User: How does a small helical protein cover a patch of hydrophobic side chains while also accommodating the charges and exposed backbone around it? The target is the transcription termination/antitermination protein NusG from Verrucomicrobiota, and the design is a 65-residue minibinder.

Target: MELSDKPAWYVIHTRPKCEHVAAGLMLALGGVETYCPRIKFQRSTKRGKVWFIEALFPSYFFARFTPAQSIRAVKHSQNVIRIVDFGGRLTPVPDRVIELIRSEMDGQVVKEIHAGLKVGDTVELTEGPMRGLKGIVNSIHSGDERVKVLMEFLGRESLVEVKASQILTEHTPRQALNEGRT

Starting binder: MSKKEKAKKILESAEKLKGPFSPFSEMMKNSLEAREDPDSESFDEYLKIMGRFLKVLRDLDKEEQ

Backbone model:
Amino acid sequence: MELSDKPAWYVIHTRPKCEHVAAGLMLALGGVETYCPRIKFQRSTKRGKVWFIEALFPSYFFARFTPAQSIRAVKHSQNVIRIVDFGGRLTPVPDRVIELIRSEMDGQVVKEIHAGLKVGDTVELTEGPMRGLKGIVNSIHSGDERVKVLMEFLGRESLVEVKASQILTEHTPRQALNEGRT
Amino acid sequence: MSKKEKAKKILESAEKLKGPFSPFSEMMKNSLEAREDPDSESFDEYLKIMGRFLKVLRDLDKEEQ
């Protein structure tokens, strides 16, 4: 089969845990653009919860190149197992799919994955007659869209049903831009 | 629905991807298997991300059919 002479995105299969390093090394080849979206999340370990950074798609990242010009350099790049194909034919990734992934990443280099609402979380209402009051999530339903919050007001407890969009949690995401004091 | 059932439904839907979208079936399978921690609160959020991503991929795939 003849190799394409047009630039396109392709999926690169890498050794596990090597996605980011492999993408950086491949970018240095010249004539290749790379994209390795990563997430930051917690895992439970016997020493407690620990933060990890991993590729959004473990063992995969994306590279934009012209196969007729760069395929050998890409294939032989360090930590690369293969360029993903379909029946031996390279399968370009549509640009719209890359844009979708960037949108899910909110344009960030590393996106933090936070636990969603869970029963027992402390929350603050952002709308309605009880705006500004804090409560504890009592139940979650309707696909995490509706939340019953146990609130104490004037010494009395009540359950208030609200939309998840009408509350704030202490798990509010923090931007990495404030890293270091600048 | 359990986290395992949610992951299974995502994978079943991803297996229907065709043409330029078919590489994502393998990618999503490997991604979900690599994050096998049913007790992890972050896994639920990951499943939501994968579900949204898959829905858009399926819509794009249908447009090209």
């Amino acid at each position: 089969m003849e190799l394409s002479d047009k630039p396109a995105w392709y999926v690169i299969h890498t050794r596990p845990k090597c996605e980011h390093v492999a993408a950086g090394l491949m970018l240095a080849l010249g004539g290749v653009e790379t994209y390795c979206p990563r997430i930051k999340f917690q895992r439970s370990t016997k020493r407690g919860k620990v933060w990890f950074i991993e590729a959004l798609f473990p063992s995969y990242f994306f590279a934009r190149f012209t196969p007729a010009q760069s395929i050998r350099a890409v294939k032989h790049s360090q930590n690369v197992i293969r360029i993903v194909d379909f029946g031996g034919r390279l399968t370009p990734v549509p640009d719209r799919v890359i844009e979708l992934i960037r949108s899910e990443m909110d344009g960030q280099v590393v996106k933090e994955i936070h636990a969603g609402l869970k029963v027992g979380d402390t929350v603050e209402l952002t709308e309605g007659p009880m705006r500004g009051l804090k409560g504890i999530v009592n139940s979650i339903h309707s696909g995490d869209e509706r939340v019953k919050v146990l609130m104490e007001f004037l010494g009395r407890e009540s359950l208030v049903e609200v939309k998840a969009s009408q509350i704030l949690t202490e798990h509010t995401p923090r931007q990495a831009l404030n890293e270091g004091r600048t | 629905m359990s986290k395992k059932e949610k992951a299974k439904k995502i994978l079943e839907s991803a297996e229907k991807l065709k043409g330029p979208f078919s590489p994502f079936s393998e990618m999503m399978k490997n991604s979900l298997e690599a994050r096998e921690d049913p007790d992890s609160e972050s896994f639920d959020e990951y499943l939501k991300i994968m579900g949204r991503f898959l829905k858009v991929l399926r819509d794009l795939d249908k447009e090209e059919q």

Model: The binder lays its second and third helices over target F57, F62, V97 and L100, with salt bridges around the edge. All structures and effects here are computational, so each verdict comes from a prediction and not an assay. Each step edits the parent sequence, meaning the best design so far.

User: Is the A34V variant a weaker or stronger partner for the target?

Model: Stronger, by prediction. In helix 2, valine keeps alanine's contact with target P58, and its backbone gains a hydrogen bond to target R43. The branched side chain may fit more snugly against the proline ring. A34V enters the parent sequence.

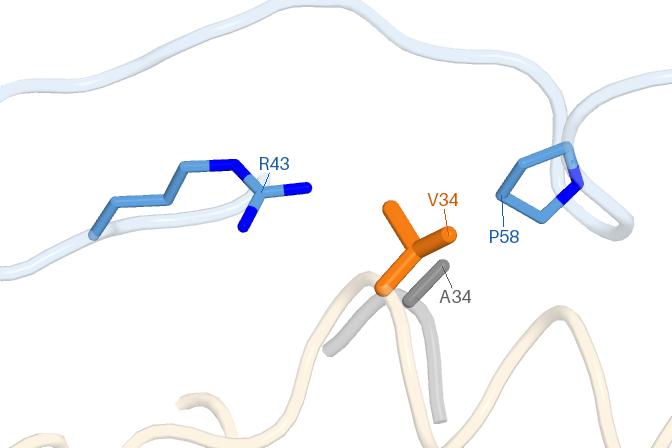
A34V beside target R43 and P58, with the old side chain gray, the new one orange and target residues blue. Each close-up shows one of several predicted models, with close polar atoms joined by dashes; some don't hold up in repeat predictions, and the text doesn't count them.

User: Predict the outcome of L60W on complex formation.

Model: Complex formation is predicted to be favoured. Leucine, late in helix 3, reaches only target R96, whereas tryptophan also covers V97 and L100. Its broad ring probably buries more hydrophobic surface. The edit is kept.

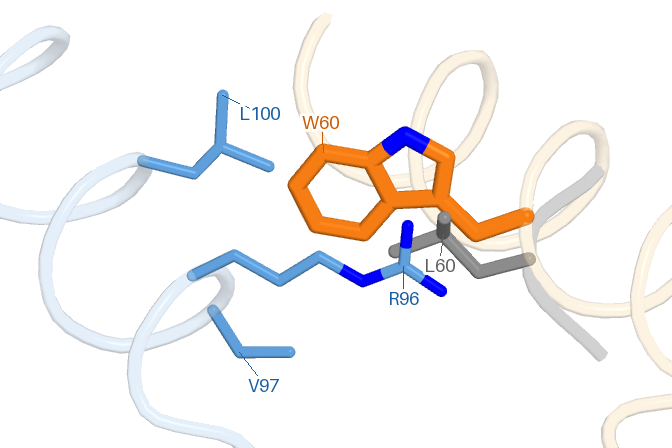
L60W with target R96, V97 and L100.

User: Could F53N weaken the interaction?

Model: Yes, it is predicted to weaken it greatly. Phenylalanine in helix 3 lies against target F57, V97, L100 and I101, while asparagine meets only L100 and E104. A small polar amide seems a poor match for this oily patch. The parent sequence stands.

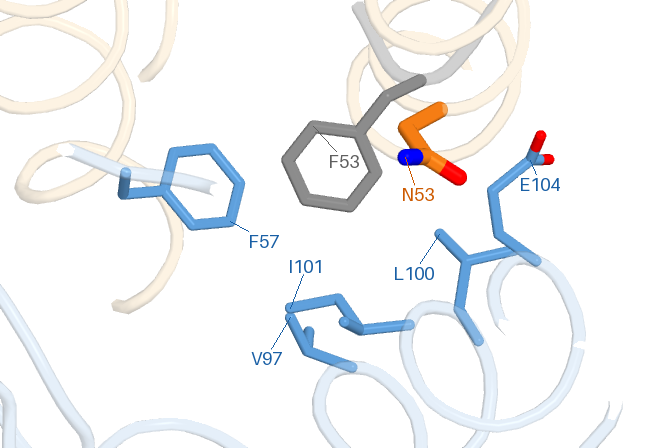
F53N with target F57, V97, L100, I101 and E104.

User: State whether F24Y/E26Q/E45D is favourable or unfavourable for binding.

Model: Strongly unfavourable, as modelled. Binder Y24 gives up target F57, F62, V97 and I101 and hydrogen-bonds to the T91 backbone. Binder Q26 loses the salt bridge to target R82 and the hydrogen bond to Y60, while binder D45 trades target G116 for a bond to the H114 backbone. The whole binder shifts, and no single edit can be blamed. None is kept.

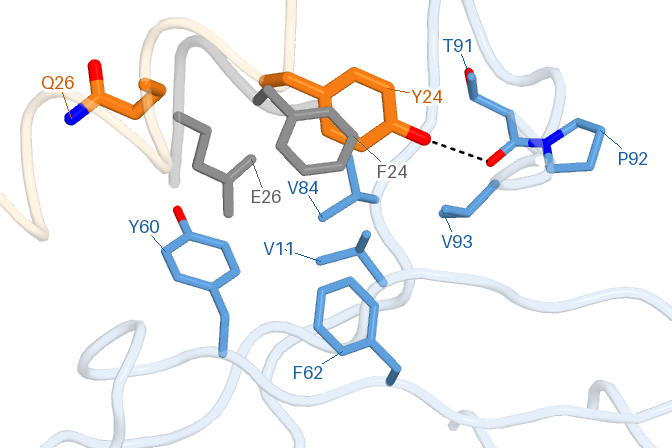
F24Y/E26Q with target V11, Y60, F62, V84, T91, P92 and V93.

User: Does F24Y/R35K/K48H make a weaker or stronger partner?

Model: Much weaker, the prediction suggests. Binder Y24 again leaves most of its hydrophobic neighbours. Binder K35 preserves arginine's contacts, including the salt bridge to target E54, but binder H48 loses the bridge to target D144. Tyrosine is the shared suspect, perhaps because its hydroxyl is costly to bury, though neither step isolates it. All three are dropped.

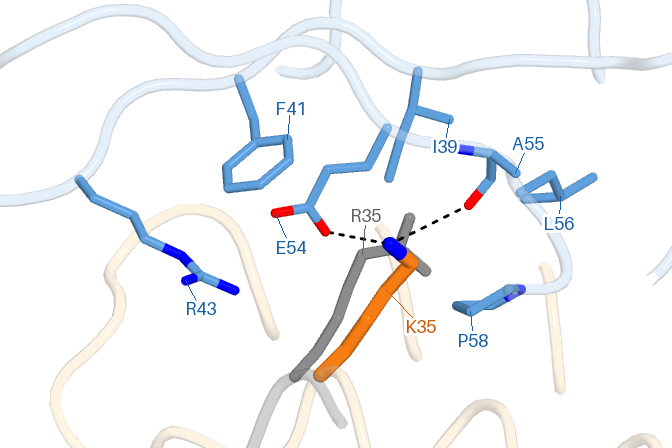
R35K with target I39, F41, R43, E54, A55, L56 and P58.

User: What should Y46N do to complex formation?

Model: It is predicted to be heavily disfavoured. This helix 3 tyrosine rests on target I39 and hydrogen-bonds to the L56 backbone. Asparagine only grazes L56 and is probably too short for either job, so tyrosine stays.

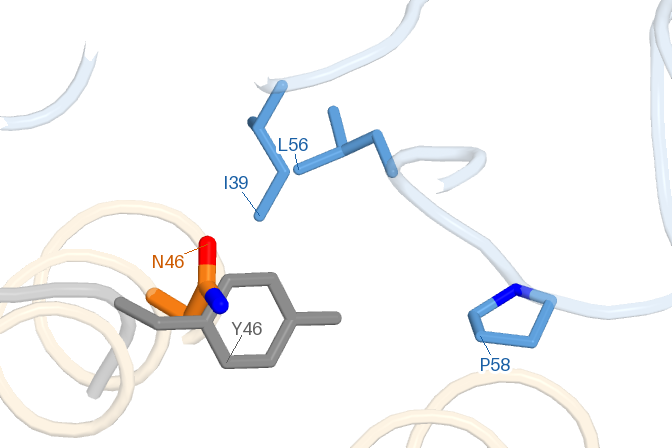
Y46N with target I39, L56 and P58.

User: Could M28G/D44N weaken the interaction?

Model: Yes, severe weakening is predicted. In the parent sequence, binder M28 brushes target F57, and binder D44 sits near the like charge of target D144. The variant cannot be placed reliably, so there are no new contacts to interpret. Glycine may destabilise helix 2, but this step cannot separate the edits. Neither is kept.

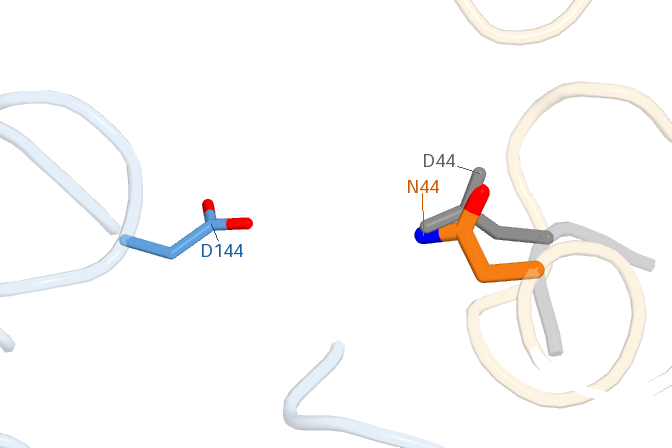
D44N with target D144.

User: Is S22G/F53L favourable or unfavourable for binding?

Model: Favourable, as computed. Binder position 22 skims target F86 either way. Binder L53 holds target L100 and I101 and adds E104, though it loses F57 and V97 here. Set beside F53N, this suggests that the position needs hydrophobic character more than a ring. The credit cannot be divided, and both edits carry forward.

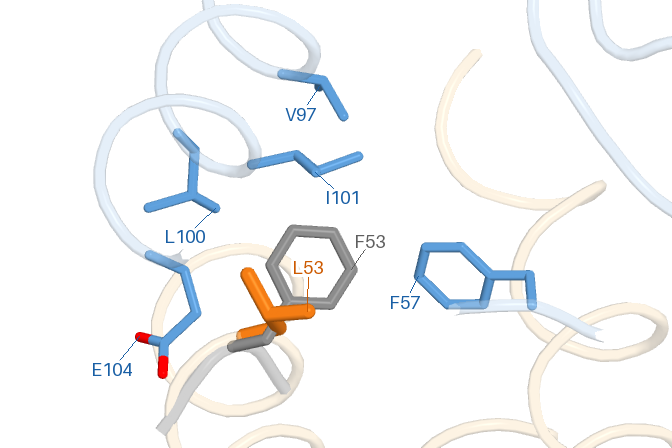
F53L with target F57, V97, L100, I101 and E104.

User: Is the F24L/S42T/F43Y variant a weaker or stronger partner?

Model: It is expected to be stronger. Binder L24 retains only target V93 and V97, but neighbouring binder P23 gains target V11 and V93. Binder T42 extends from target F41 to I113 and H114, and binder Y43 makes no lasting contact. The helices may settle better with this combination, which joins the parent sequence as a whole.

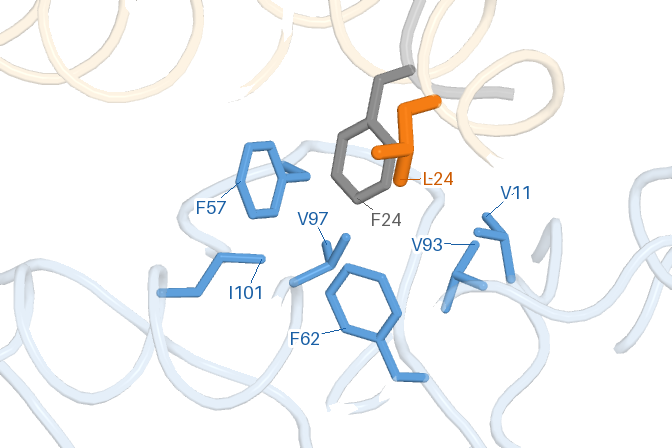
F24L with target V11, F57, F62, V93, V97 and I101.

User: Predict the outcome of K18E/L57I.

Model: Complex formation is predicted to be about the same. Binder E18, in a loop, makes fuller contact with target F86, while binder I57 keeps target L100 but loses V97. The small gain and loss may cancel, and the parent sequence is unchanged.

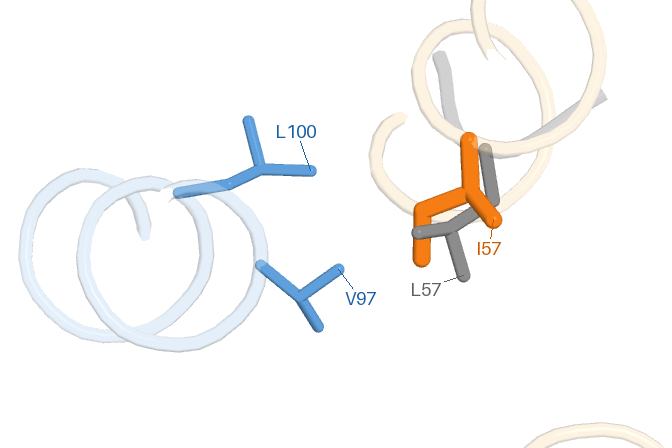
L57I with target V97 and L100.

User: Could F21Y weaken the interaction?

Model: Unlikely; predicted binding stays similar. Either ring, early in helix 2, lies against target P94 and V97. The hydroxyl adds a hydrogen bond to target R96, which may be worth little in competition with water. Phenylalanine stays.

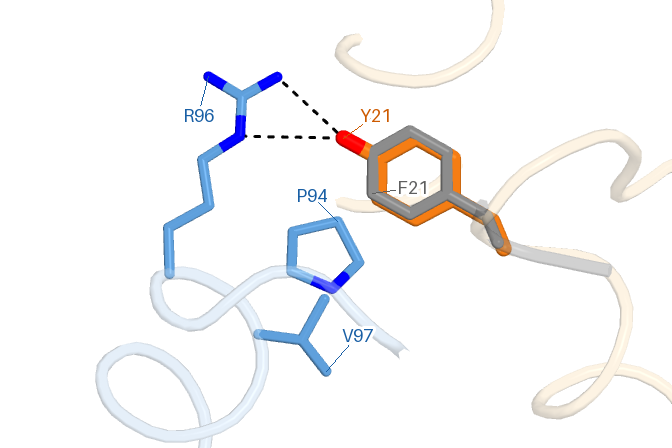
F21Y with target P94, R96 and V97.

User: State whether L53M is favourable or unfavourable.

Model: Neither; it is modelled as neutral. Leucine in the current parent sequence touches target F57, L100, I101 and E104, and so does methionine. These similarly sized nonpolar side chains appear interchangeable, and leucine remains.

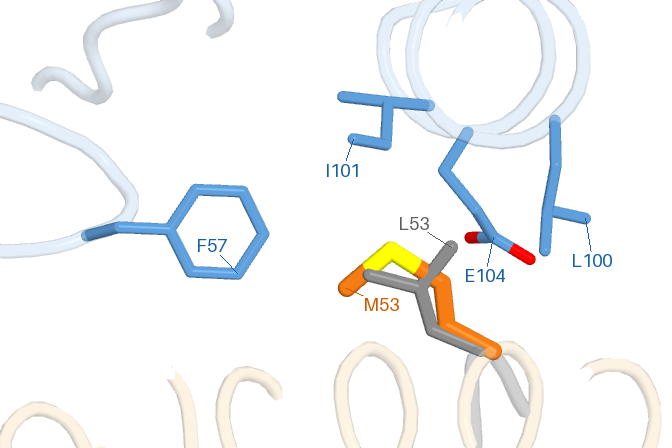
L53M with target F57, L100, I101 and E104.

User: Is M27L/L53K a weaker or stronger partner?

Model: Weaker, by prediction. Binder L27 keeps target F57, Y60 and F62 and adds V11. Binder K53 forms a salt bridge with target E104 but loses F57 and I101. The bridge plausibly fails to repay placing a charge in a hydrophobic patch, although M27L may contribute. Both are set aside.

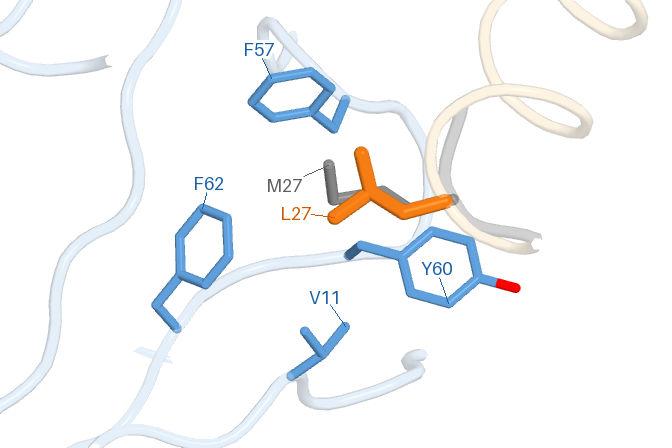
M27L with target V11, F57, Y60 and F62.

User: How should E45Y affect complex formation?

Model: It is predicted to be strongly disfavoured. The helix 3 glutamate touches target I113 and G116. Tyrosine reaches target I39, L56, K111 and I113 and bonds to the E104 backbone, yet binder P20 and F21 lose their hold around target P94. Making room for the ring may lever that distant end away. Glutamate stays.

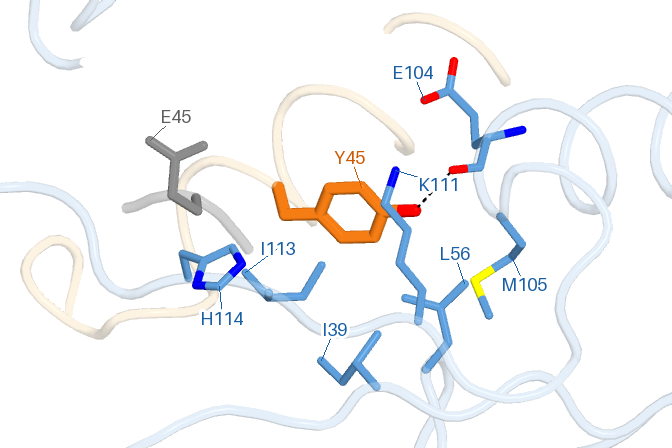
E45Y with target I39, L56, E104, M105, K111, I113 and H114.

User: Could S31F weaken the interaction?

Model: Yes, weakening is expected. Serine in helix 2 sits against target F57, whereas phenylalanine finds no stable partner, and binder P23 loses target V11, V84 and V93. The space is probably too tight for a ring, so the edit is dropped.

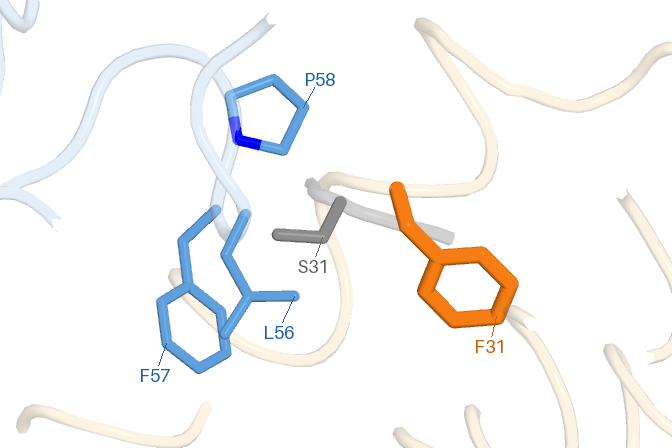
S31F with target L56, F57 and P58.

User: Is K18E/E64D favourable or unfavourable?

Model: Neither; the prediction looks neutral. Binder E18 again leans more fully on target F86, and binder D64 keeps glutamate's salt bridge to target R96. Either acid seems able to reach from the helix end. The parent sequence stands.

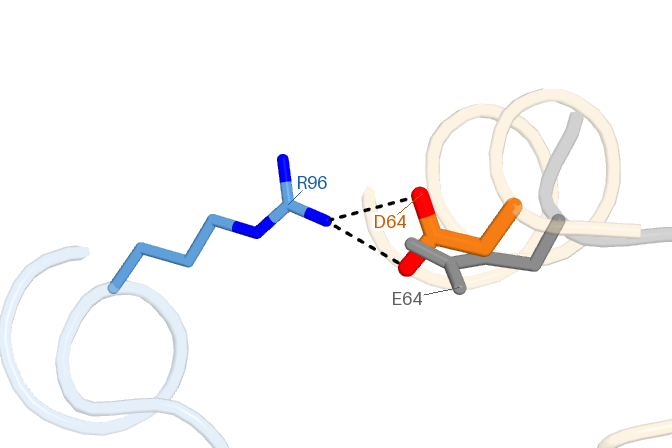
E64D with target R96.

User: Does D44N alone make a weaker or stronger partner?

Model: Apparently neither, as modelled. Neither side chain holds a consistent target contact, and the edit is not kept. This points to M28G as the likelier cause of the earlier M28G/D44N result, although the parent sequence has since changed.

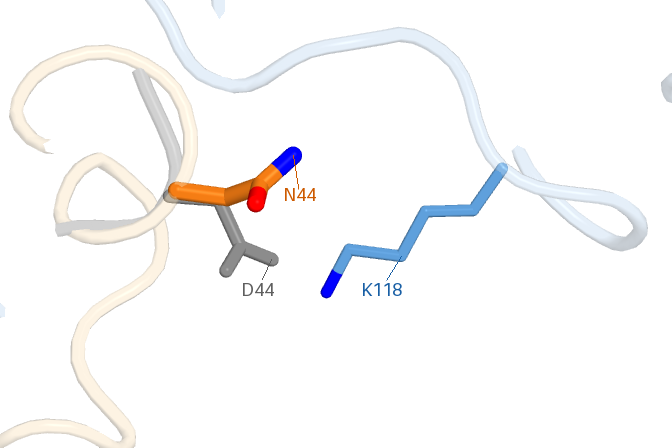
D44N with target K118.

User: Which design comes out best overall?

Model: The one from the ninth step, carrying S22G/F24L/A34V/S42T/F43Y/F53L/L60W. It is predicted to bind far better than the start, with a confidently modelled interface.

Final binder: MSKKEKAKKILESAEKLKGPFGPLSEMMKNSLEVREDPDSETYDEYLKIMGRLLKVLRDWDKEEQ

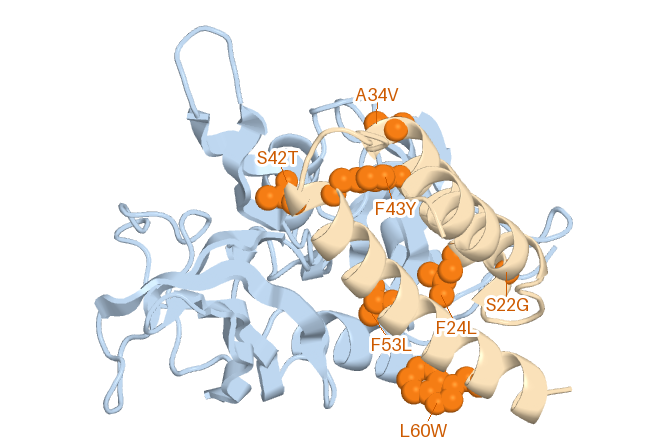
The final complex, with the target pale blue, the binder pale orange and side chains that differ from the start as orange spheres.

User: What does this target want from a binder?

Model: The predictions favour nonpolar side chains at binder positions 24, 27, 53 and 57, covering the surface formed by target F57, F62, V93, V97, L100 and I101. Leucine or methionine serves at binder 53. The gains traceable to single edits are valine at 34, against target P58, and tryptophan at 60, across target R96, V97 and L100.

Around that core, they favour keeping binder Y46, which reaches the target L56 backbone. The best design also retains salt bridges from binder E26, R35, K48 and E64 to target R82, E54, D144 and R96 respectively, though their separate worth is untested.

They argue against polar or charged residues at binder 53 and bulky rings at 31 or 45, and less certainly against tyrosine at 24 and glycine at 28. New local contacts seem a poor trade when binder P20, F21 or P23 loses its grip in exchange.